# Mutating a minibinder against a DUF86 domain-containing protein

The target was a DUF86 domain-containing protein from Hyphomicrobiales.

Target sequence: MTAMKARRVRDYIEHIVAAIGRIESYVEGIDRAAFIKSSLVQDAVIRNFEIIGEAANKIRTVAPEFAQQQAHLRLELAYAMRNALTHGYDSVNLLTVWNTIHNDLPTMKQQMAEILRALKYDE

Starting binder sequence: MTKAERVKAIGQVADAKSVKDVIKILRKYPDDKNMRELVKLAENYKDGPQLPILIFLVVKILYDLLQ

Co-folded model of the target and the binder:
């Protein structure tokens, strides 16, 4: 992967990590029932899922060989979530969003952080 | 179904443009029980706003089967 592509991938991964951090902040201290009742928190969370999914798809486009080698990052899943929220929002189950926040995002954040360290180390 | 086949199917489903295309991808692996079950799931969906929801569910299930 060229140095220019590596910088672009690194930037997109940083956007993903930051967006996950914002989601975590927005739901800190609230339970599922409060999340379901708060359209403001829902909208803020969904906006950040869109950021995550768009950045994930840009990685797939910019560096397809890197993306293929990093299947555990689940970039396609992040992109599919963004598309479901953007184009299928009326049918999206808020419980699915809540479960993704708590069951999937922490692992993705850890995996993305590991890749950032690896990319910075190679510089 | 191999890990490599599953990863390839994930990428194809993520970019699918219709329910028919999702089903076509899943039917490439007719001997896999999970793929047959996913075909049955997909048959309940229509193009339009349901398509991204189907794609998300299929991609998530295929990823869960990898790990």
């Amino acid at each position: 992967m060229t140095a220019m592509k590596a910088r672009r991938v690194r930037d997109y991964i940083e956007h993903i990590v930051a967006a996950i951090g914002r989601i975590e902040s927005y739901v800190e201290g609230i339970d599922r029932a409060a999340f379901i009742k708060s359209s403001l928190v829902q909208d803020a969370v969904i906006r950040n899922f869109e950021i995550i999914g768009e950045a994930a798809n840009k990685i797939r486009t910019v560096a397809p060989e890197f993306a293929q080698q990093q299947a555990h990052l689940r970039l396609e899943l992040a992109y599919a979530m963004r598309n479901a929220l953007t184009h299928g929002y009326d049918s999206v189950n808020l419980l699915t969003v809540w479960n993704t926040i708590h069951n999937d995002l922490p692992t993705m954040k850890q995996q993305m952080a590991e890749i950032l360290r690896a990319l910075k180390y190679d510089e | 179904m191999t890990k490599a086949e599953r990863v390839k199917a994930i990428g194809q489903v993520a970019d699918a443009k219709s329910v028919k295309d999702v089903i076509k991808i899943l039917r490439k692996y007719p001997d896999d029980k999970n793929m047959r079950e996913l075909v049955k799931l997909a048959e309940n969906y229509k193009d339009g706003p349901q398509l991204p929801i189907l794609i998300f569910l299929v991609v998530k299930i295929l990823y869960d089967l990898l790990q």

Every structure and outcome here was predicted, and none was measured.

1. Consider first P49F+K60L. It was predicted to hurt binding severely, so the starting design remained the reference. Binder Pro49, in a loop, had grazed target His87 and Gly88, while Lys60, in binder helix 4, had rested against target Leu77. The variant could not be placed reliably, and neither mutation could be blamed alone.

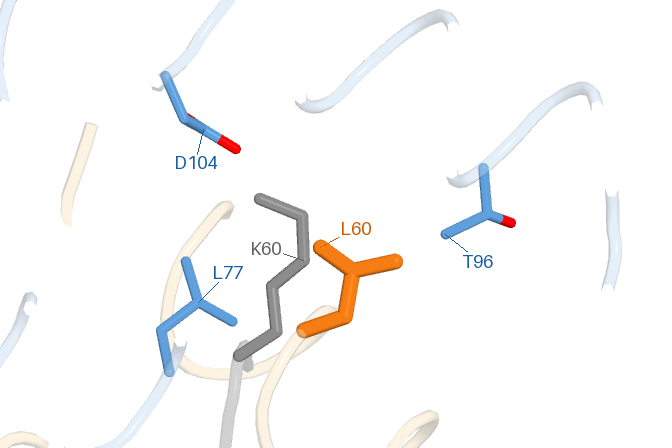
K60L with target Leu77, Thr96 and Asp104, showing the old side chain in gray, the new in orange and target residues in blue. These views use one predicted model apiece and draw its polar contacts as dashes; the text follows the consensus of the predictions, so the two can differ.

2. After Y63K, the modelled binder held the target far more loosely than the reference did. Binder Tyr63, in helix 4, had lain against target Arg74 and Leu77 and hydrogen-bonded to Glu76. Lysine gave no dependable pose, perhaps because it removed the ring and brought a positive charge near target Arg74.

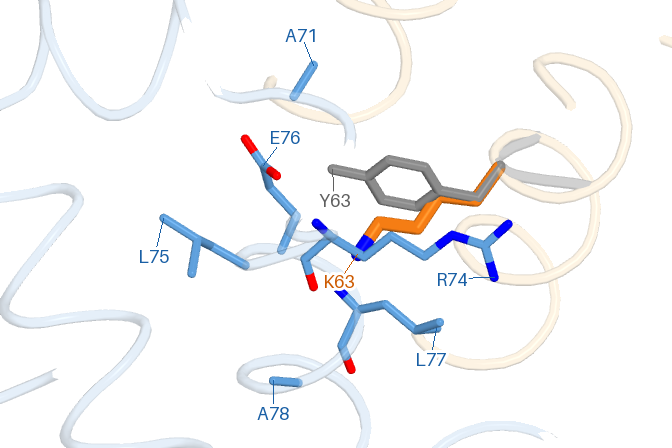
Y63K laid onto the earlier design's pose, with target Arg74, Glu76 and Leu77.

3. For A14V, the model expected binding to rise, and the variant became the reference. Valine, in binder helix 1, kept alanine's contact with target Glu76 and also reached Ala80. Its extra methyl groups probably filled a small gap at the interface.

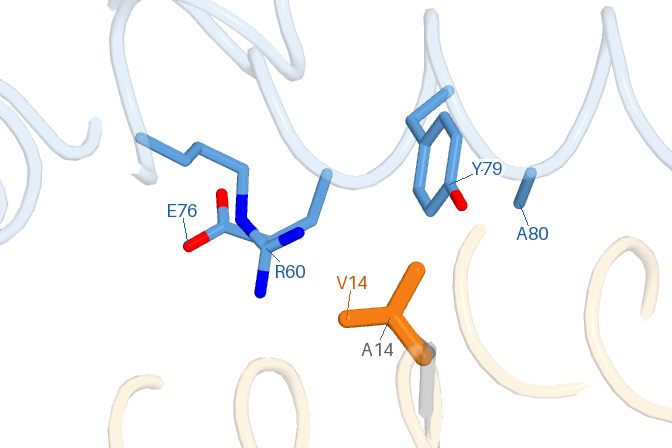
A14V with target Arg60, Glu76, Tyr79 and Ala80.

4. Next came V14I+D15N. It greatly weakened predicted binding. Binder Ile14 added a contact with target Tyr79, but the neighbouring Asn15 only brushed target Arg60, with which aspartate had formed a salt bridge. Losing that charge pair was the likelier cause, although isoleucine was not tested alone.

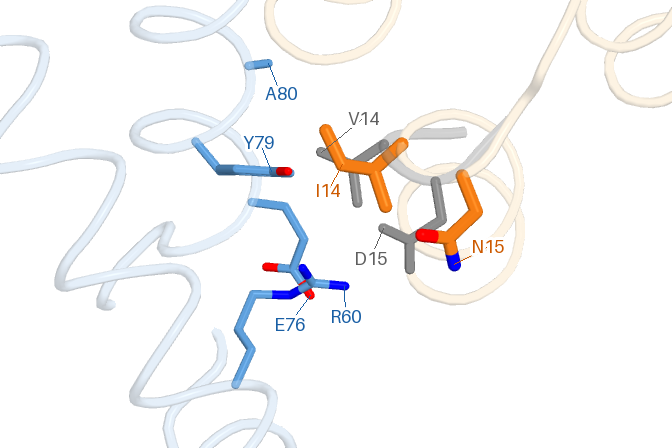
V14I+D15N with target Arg60, Glu76, Tyr79 and Ala80.

5. After G11Y+Y63I, the binder's predicted hold was looser than the reference's. In binder helix 1, Tyr11 met target Gln68 and Glu76, while Val7 and Ile10 gained contacts with target Gln70 and Leu73, respectively. Binder Ile63, however, traded all of tyrosine's partners for target Leu73, and binder Val59 left target Glu76. The new contacts apparently did not repay those losses.

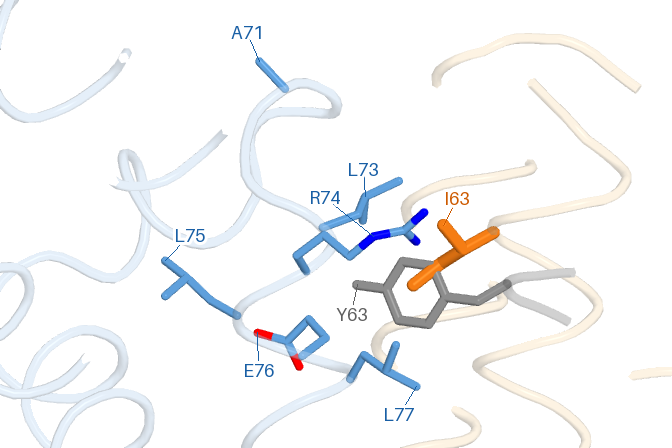
Y63I with target Leu73, Arg74, Glu76 and Leu77.

6. For V7L+I53P, binding was expected to rise, and both mutations entered the reference. In binder helix 1, the longer Leu7 settled against target Ala71, which valine had scarcely reached. In helix 4, Pro53 kept isoleucine's contact with target Ser91 and added Gly88. A closer fit at either site could have explained the gain.

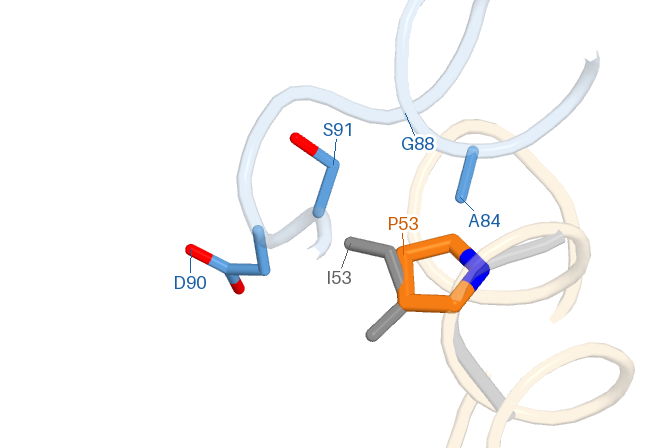
I53P with target Ala84, Gly88, Asp90 and Ser91.

7. Now take A4E+P49D. It left predicted binding essentially unchanged and was not kept. Binder position 4 made no lasting contact before or after. Binder Asp49 gave up proline's packing against target Tyr89 and merely grazed His87, while binder Pro53 lost target Gly88. This edge of the interface seemed tolerant of small rearrangements.

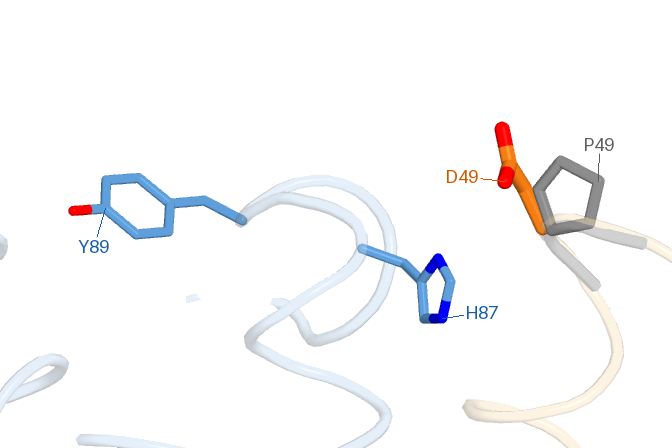
P49D with target His87 and Tyr89.

8. After I55F+V59Y, the binder was predicted to hold on far more loosely than the reference. In binder helix 4, Ile55 had skimmed target Ala80, and Val59 had fitted against target Glu76 and Leu77. No reliable pose emerged, possibly because the aromatic rings needed more room than this surface offered.

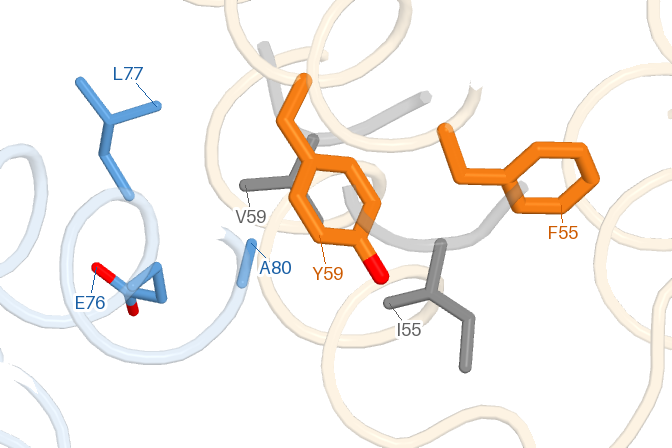
I55F+V59Y with target Glu76, Leu77 and Ala80.

9. For I55M+Y63F, the model expected binding to fall. Binder Met55, like isoleucine, hardly touched target Ala80. Binder Phe63 lay against target Arg74, Glu76 and Leu77 but lacked the hydroxyl to hydrogen-bond with Glu76. This suggested that the bond mattered, though methionine may have contributed to the loss.

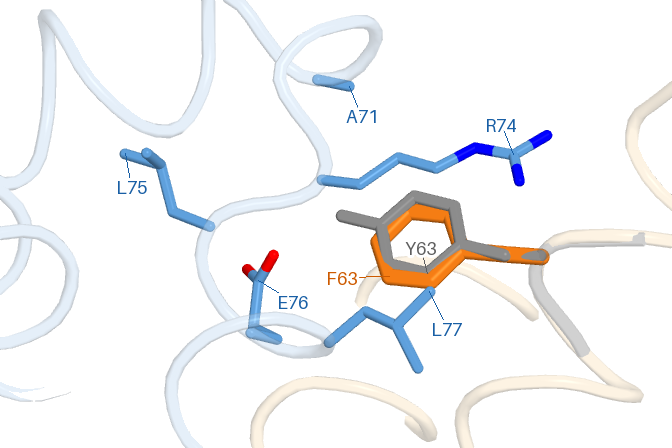
Y63F with target Arg74, Glu76 and Leu77.

10. Consider Y63R. It badly hurt predicted binding. With arginine in place of binder Tyr63, the complex had no trustworthy arrangement. As with lysine, a flexible cation seemed a poor substitute for a ring beside target Arg74 and Leu77, even with the acidic Glu76 nearby.

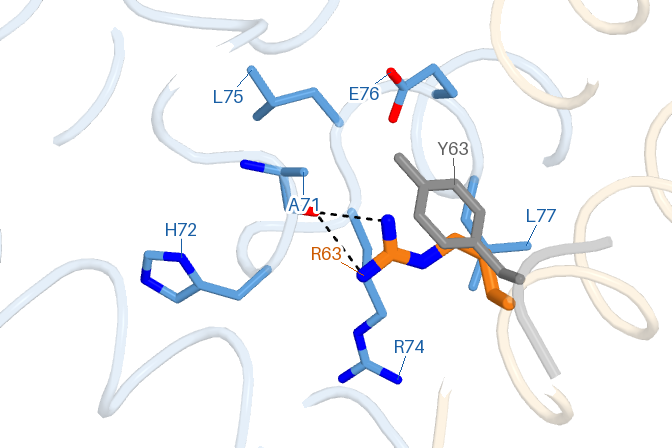
Y63R with target Arg74, Glu76 and Leu77.

11. After P49A+V59P, the computed hold was far looser than the reference's. Binder Pro49 had contacted target Tyr89, and binder Val59 target Glu76 and Leu77, but the variant's placement was uncertain. Proline lacks the backbone NH needed within a helix, so it may have distorted helix 4 at position 59.

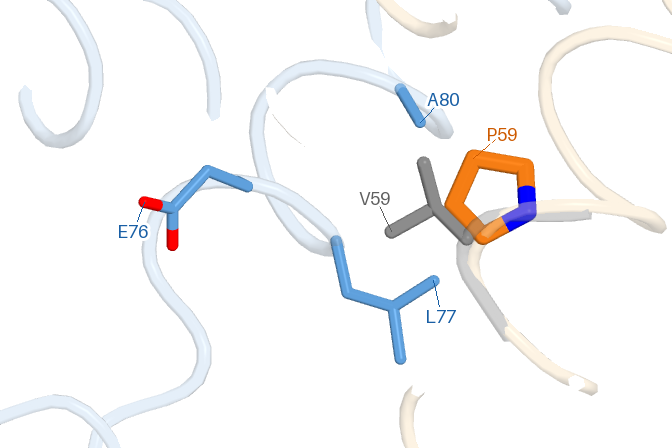
V59P with target Glu76, Leu77 and Ala80.

12. For R6I+P49G, binding was expected to hold, and the reference stayed. Neither Ile6, in binder helix 1, nor Gly49 engaged the target steadily. Contact with target Tyr89 from position 49 disappeared, as did a salt bridge from binder Asp64 to target Arg74, while binder Tyr63 gained packing against target Glu76. These changes were apparently minor or offsetting.

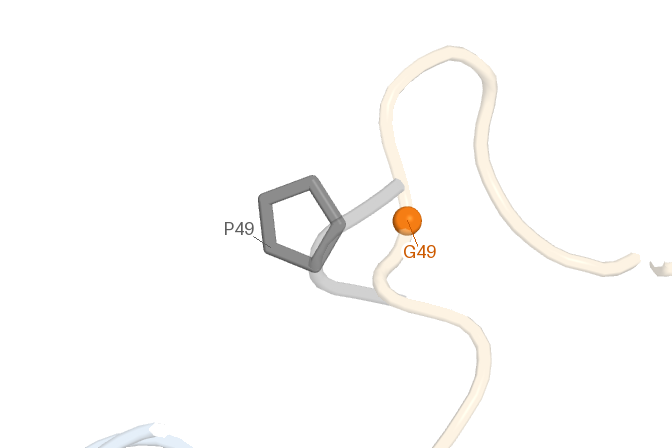
P49G, with the old binder laid onto the new pose and no target residue close enough to draw.

13. Next came G11N+P53Q. It made little difference to predicted binding and was not kept. Binder Asn11 hydrogen-bonded to target Arg60. Binder Gln53 exchanged contacts with target Gly88 and Ser91 for packing against Ala84 and a hydrogen bond to its backbone. Polar groups give up bonds to water when they pair, which may have cancelled any benefit.

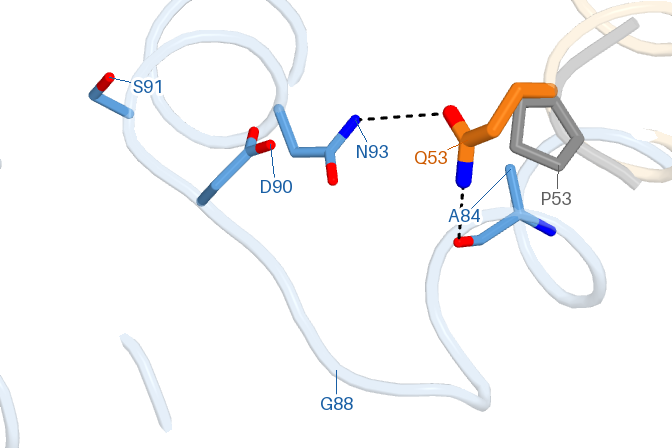
P53Q with target Ala84, Gly88 and Ser91.

14. After G11Y+D15Q, the modelled binder gripped far more loosely than the reference. Binder Tyr11 only brushed target Arg60 and Glu76, and binder Gln15 lost the salt bridge to Arg60. Among other shifts, binder Val14, Pro53 and Val59 lost packing, and binder Lys60 approached the like-charged target Arg74. As in trial 4, the missing negative charge was a plausible cause.

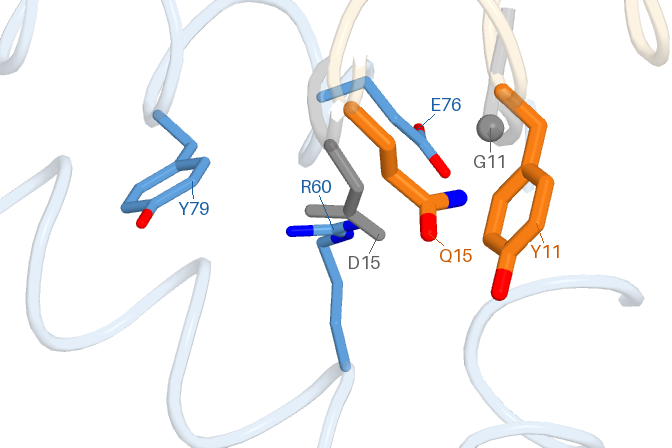
G11Y+D15Q with target Arg60, Glu76 and Tyr79.

15. For R6I+L57E, the model expected binding to rise, and both mutations were carried forward. Neither binder position, 6 in helix 1 or 57 in helix 4, touched the target steadily before or after. Binder Pro53 lost target Ser91, and binder Asp64 lost its salt bridge to target Arg74. The contacts did not explain the gain.

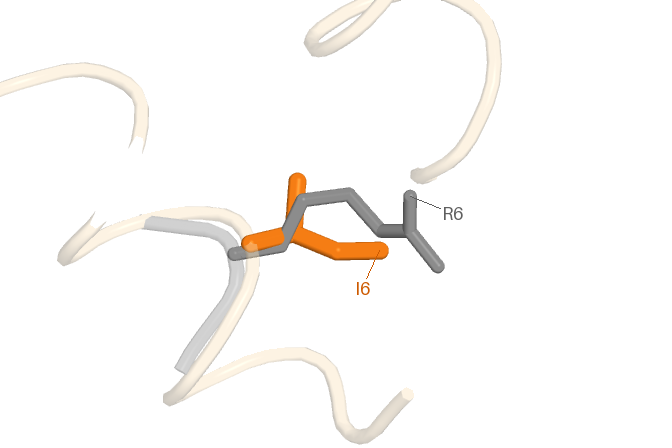
R6I, with no target residue close enough to draw.

16. Now take Y63E. It was predicted to hurt binding. Binder Glu63 formed a salt bridge with target Arg74 but lost Leu77 and put its negative charge beside Glu76. Binder Lys60 also drew near target Arg74. Repulsion and lost packing probably outweighed the new charge pair.

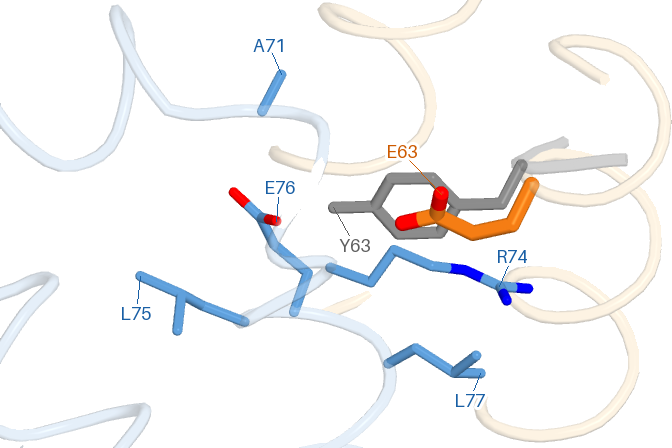
Y63E with target Arg74, Glu76 and Leu77.

17. After N34D, the binder was predicted to hold on about as tightly as the reference, which was retained. Position 34, in binder helix 3, had no persistent target contact with either side chain, consistent with the lack of effect.

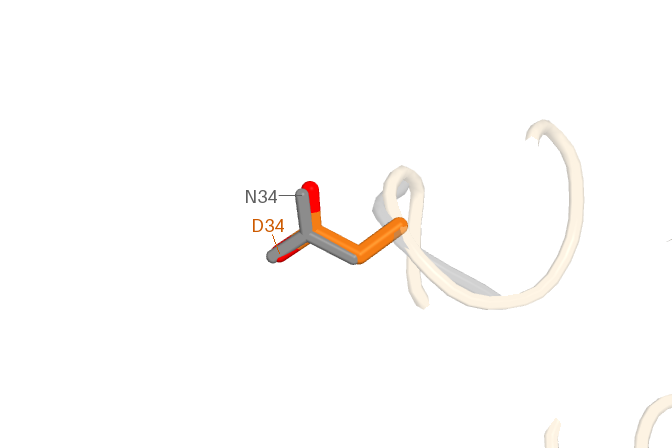
N34D, with no target residue near enough to show.

18. For D15Y+P53N, binding was expected to fall. Binder Tyr15 hydrogen-bonded to target Asn57 and Arg60 and leaned on Arg60 and Tyr79, but the salt bridge was gone. Binder Asn53 made only glancing contacts where proline had fitted against target Gly88 and Tyr89, and binder Val59 lost target Glu76. Either mutation could have been responsible.

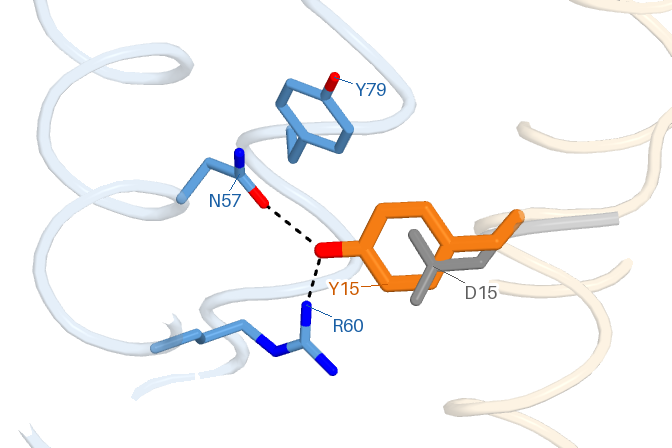
D15Y with target Asn57, Arg60 and Tyr79.

19. Consider I10R. It weakened predicted binding. Arg10, in binder helix 1, kept isoleucine's packing against target Glu76, added a salt bridge to it and hydrogen-bonded to the backbone of target Ala71. Binder Lys60 and Tyr63 also gained polar contacts. However, binder Val14 lost target Ala80, and binder Lys60 neared target Arg74, which may have cost more than the new bonds supplied.

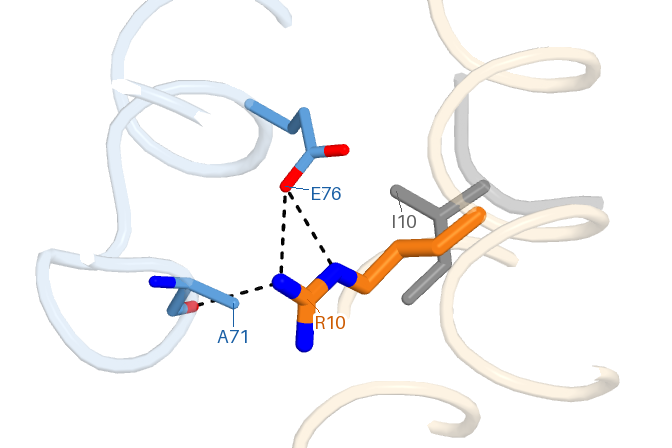
I10R with target Ala71 and Glu76.

The best design came from trial 15 and carried R6I+V7L+A14V+I53P+L57E. Its interface was modelled with confidence, and it was predicted to bind far better than the start.

Final binder sequence: MTKAEILKAIGQVVDAKSVKDVIKILRKYPDDKNMRELVKLAENYKDGPQLPPLIFEVVKILYDLLQ

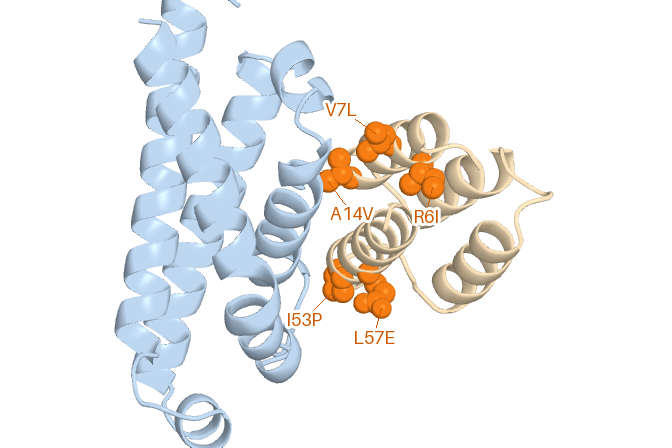
The final complex, with the target pale blue, the binder pale orange and side chains that differ from the start as orange spheres.

In binder helix 1, the predictions favored aliphatic side chains: Leu7 against target Ala71, Ile10 against target Glu76, and Val14 against target Glu76 and Ala80. They also favored a negative charge at binder position 15, facing target Arg60, although Asp15 was only ever replaced alongside another mutation.

In binder helix 4, they favored compact residues, with Pro53 beside target Gly88 and Tyr89 and Val59 against target Glu76 and Leu77. Binder Tyr63 offered a ring for target Arg74 and Leu77 and a hydroxyl for Glu76. The long side chain of binder Lys60 also lay against target Leu77. Binder Pro52 and Phe56, never varied, completed the interface, the proline against target Asn83, Ala84 and His87, and the aromatic ring against target Leu77, Ala80, Met81 and Thr96.

The predictions disfavored every tested replacement of binder Tyr63, especially positive ones, as well as arginine at position 10 and variants that neutralized Asp15 or put tyrosine or proline at 59. Extra hydrogen bonds and salt bridges brought no predicted gain when existing packing was lost.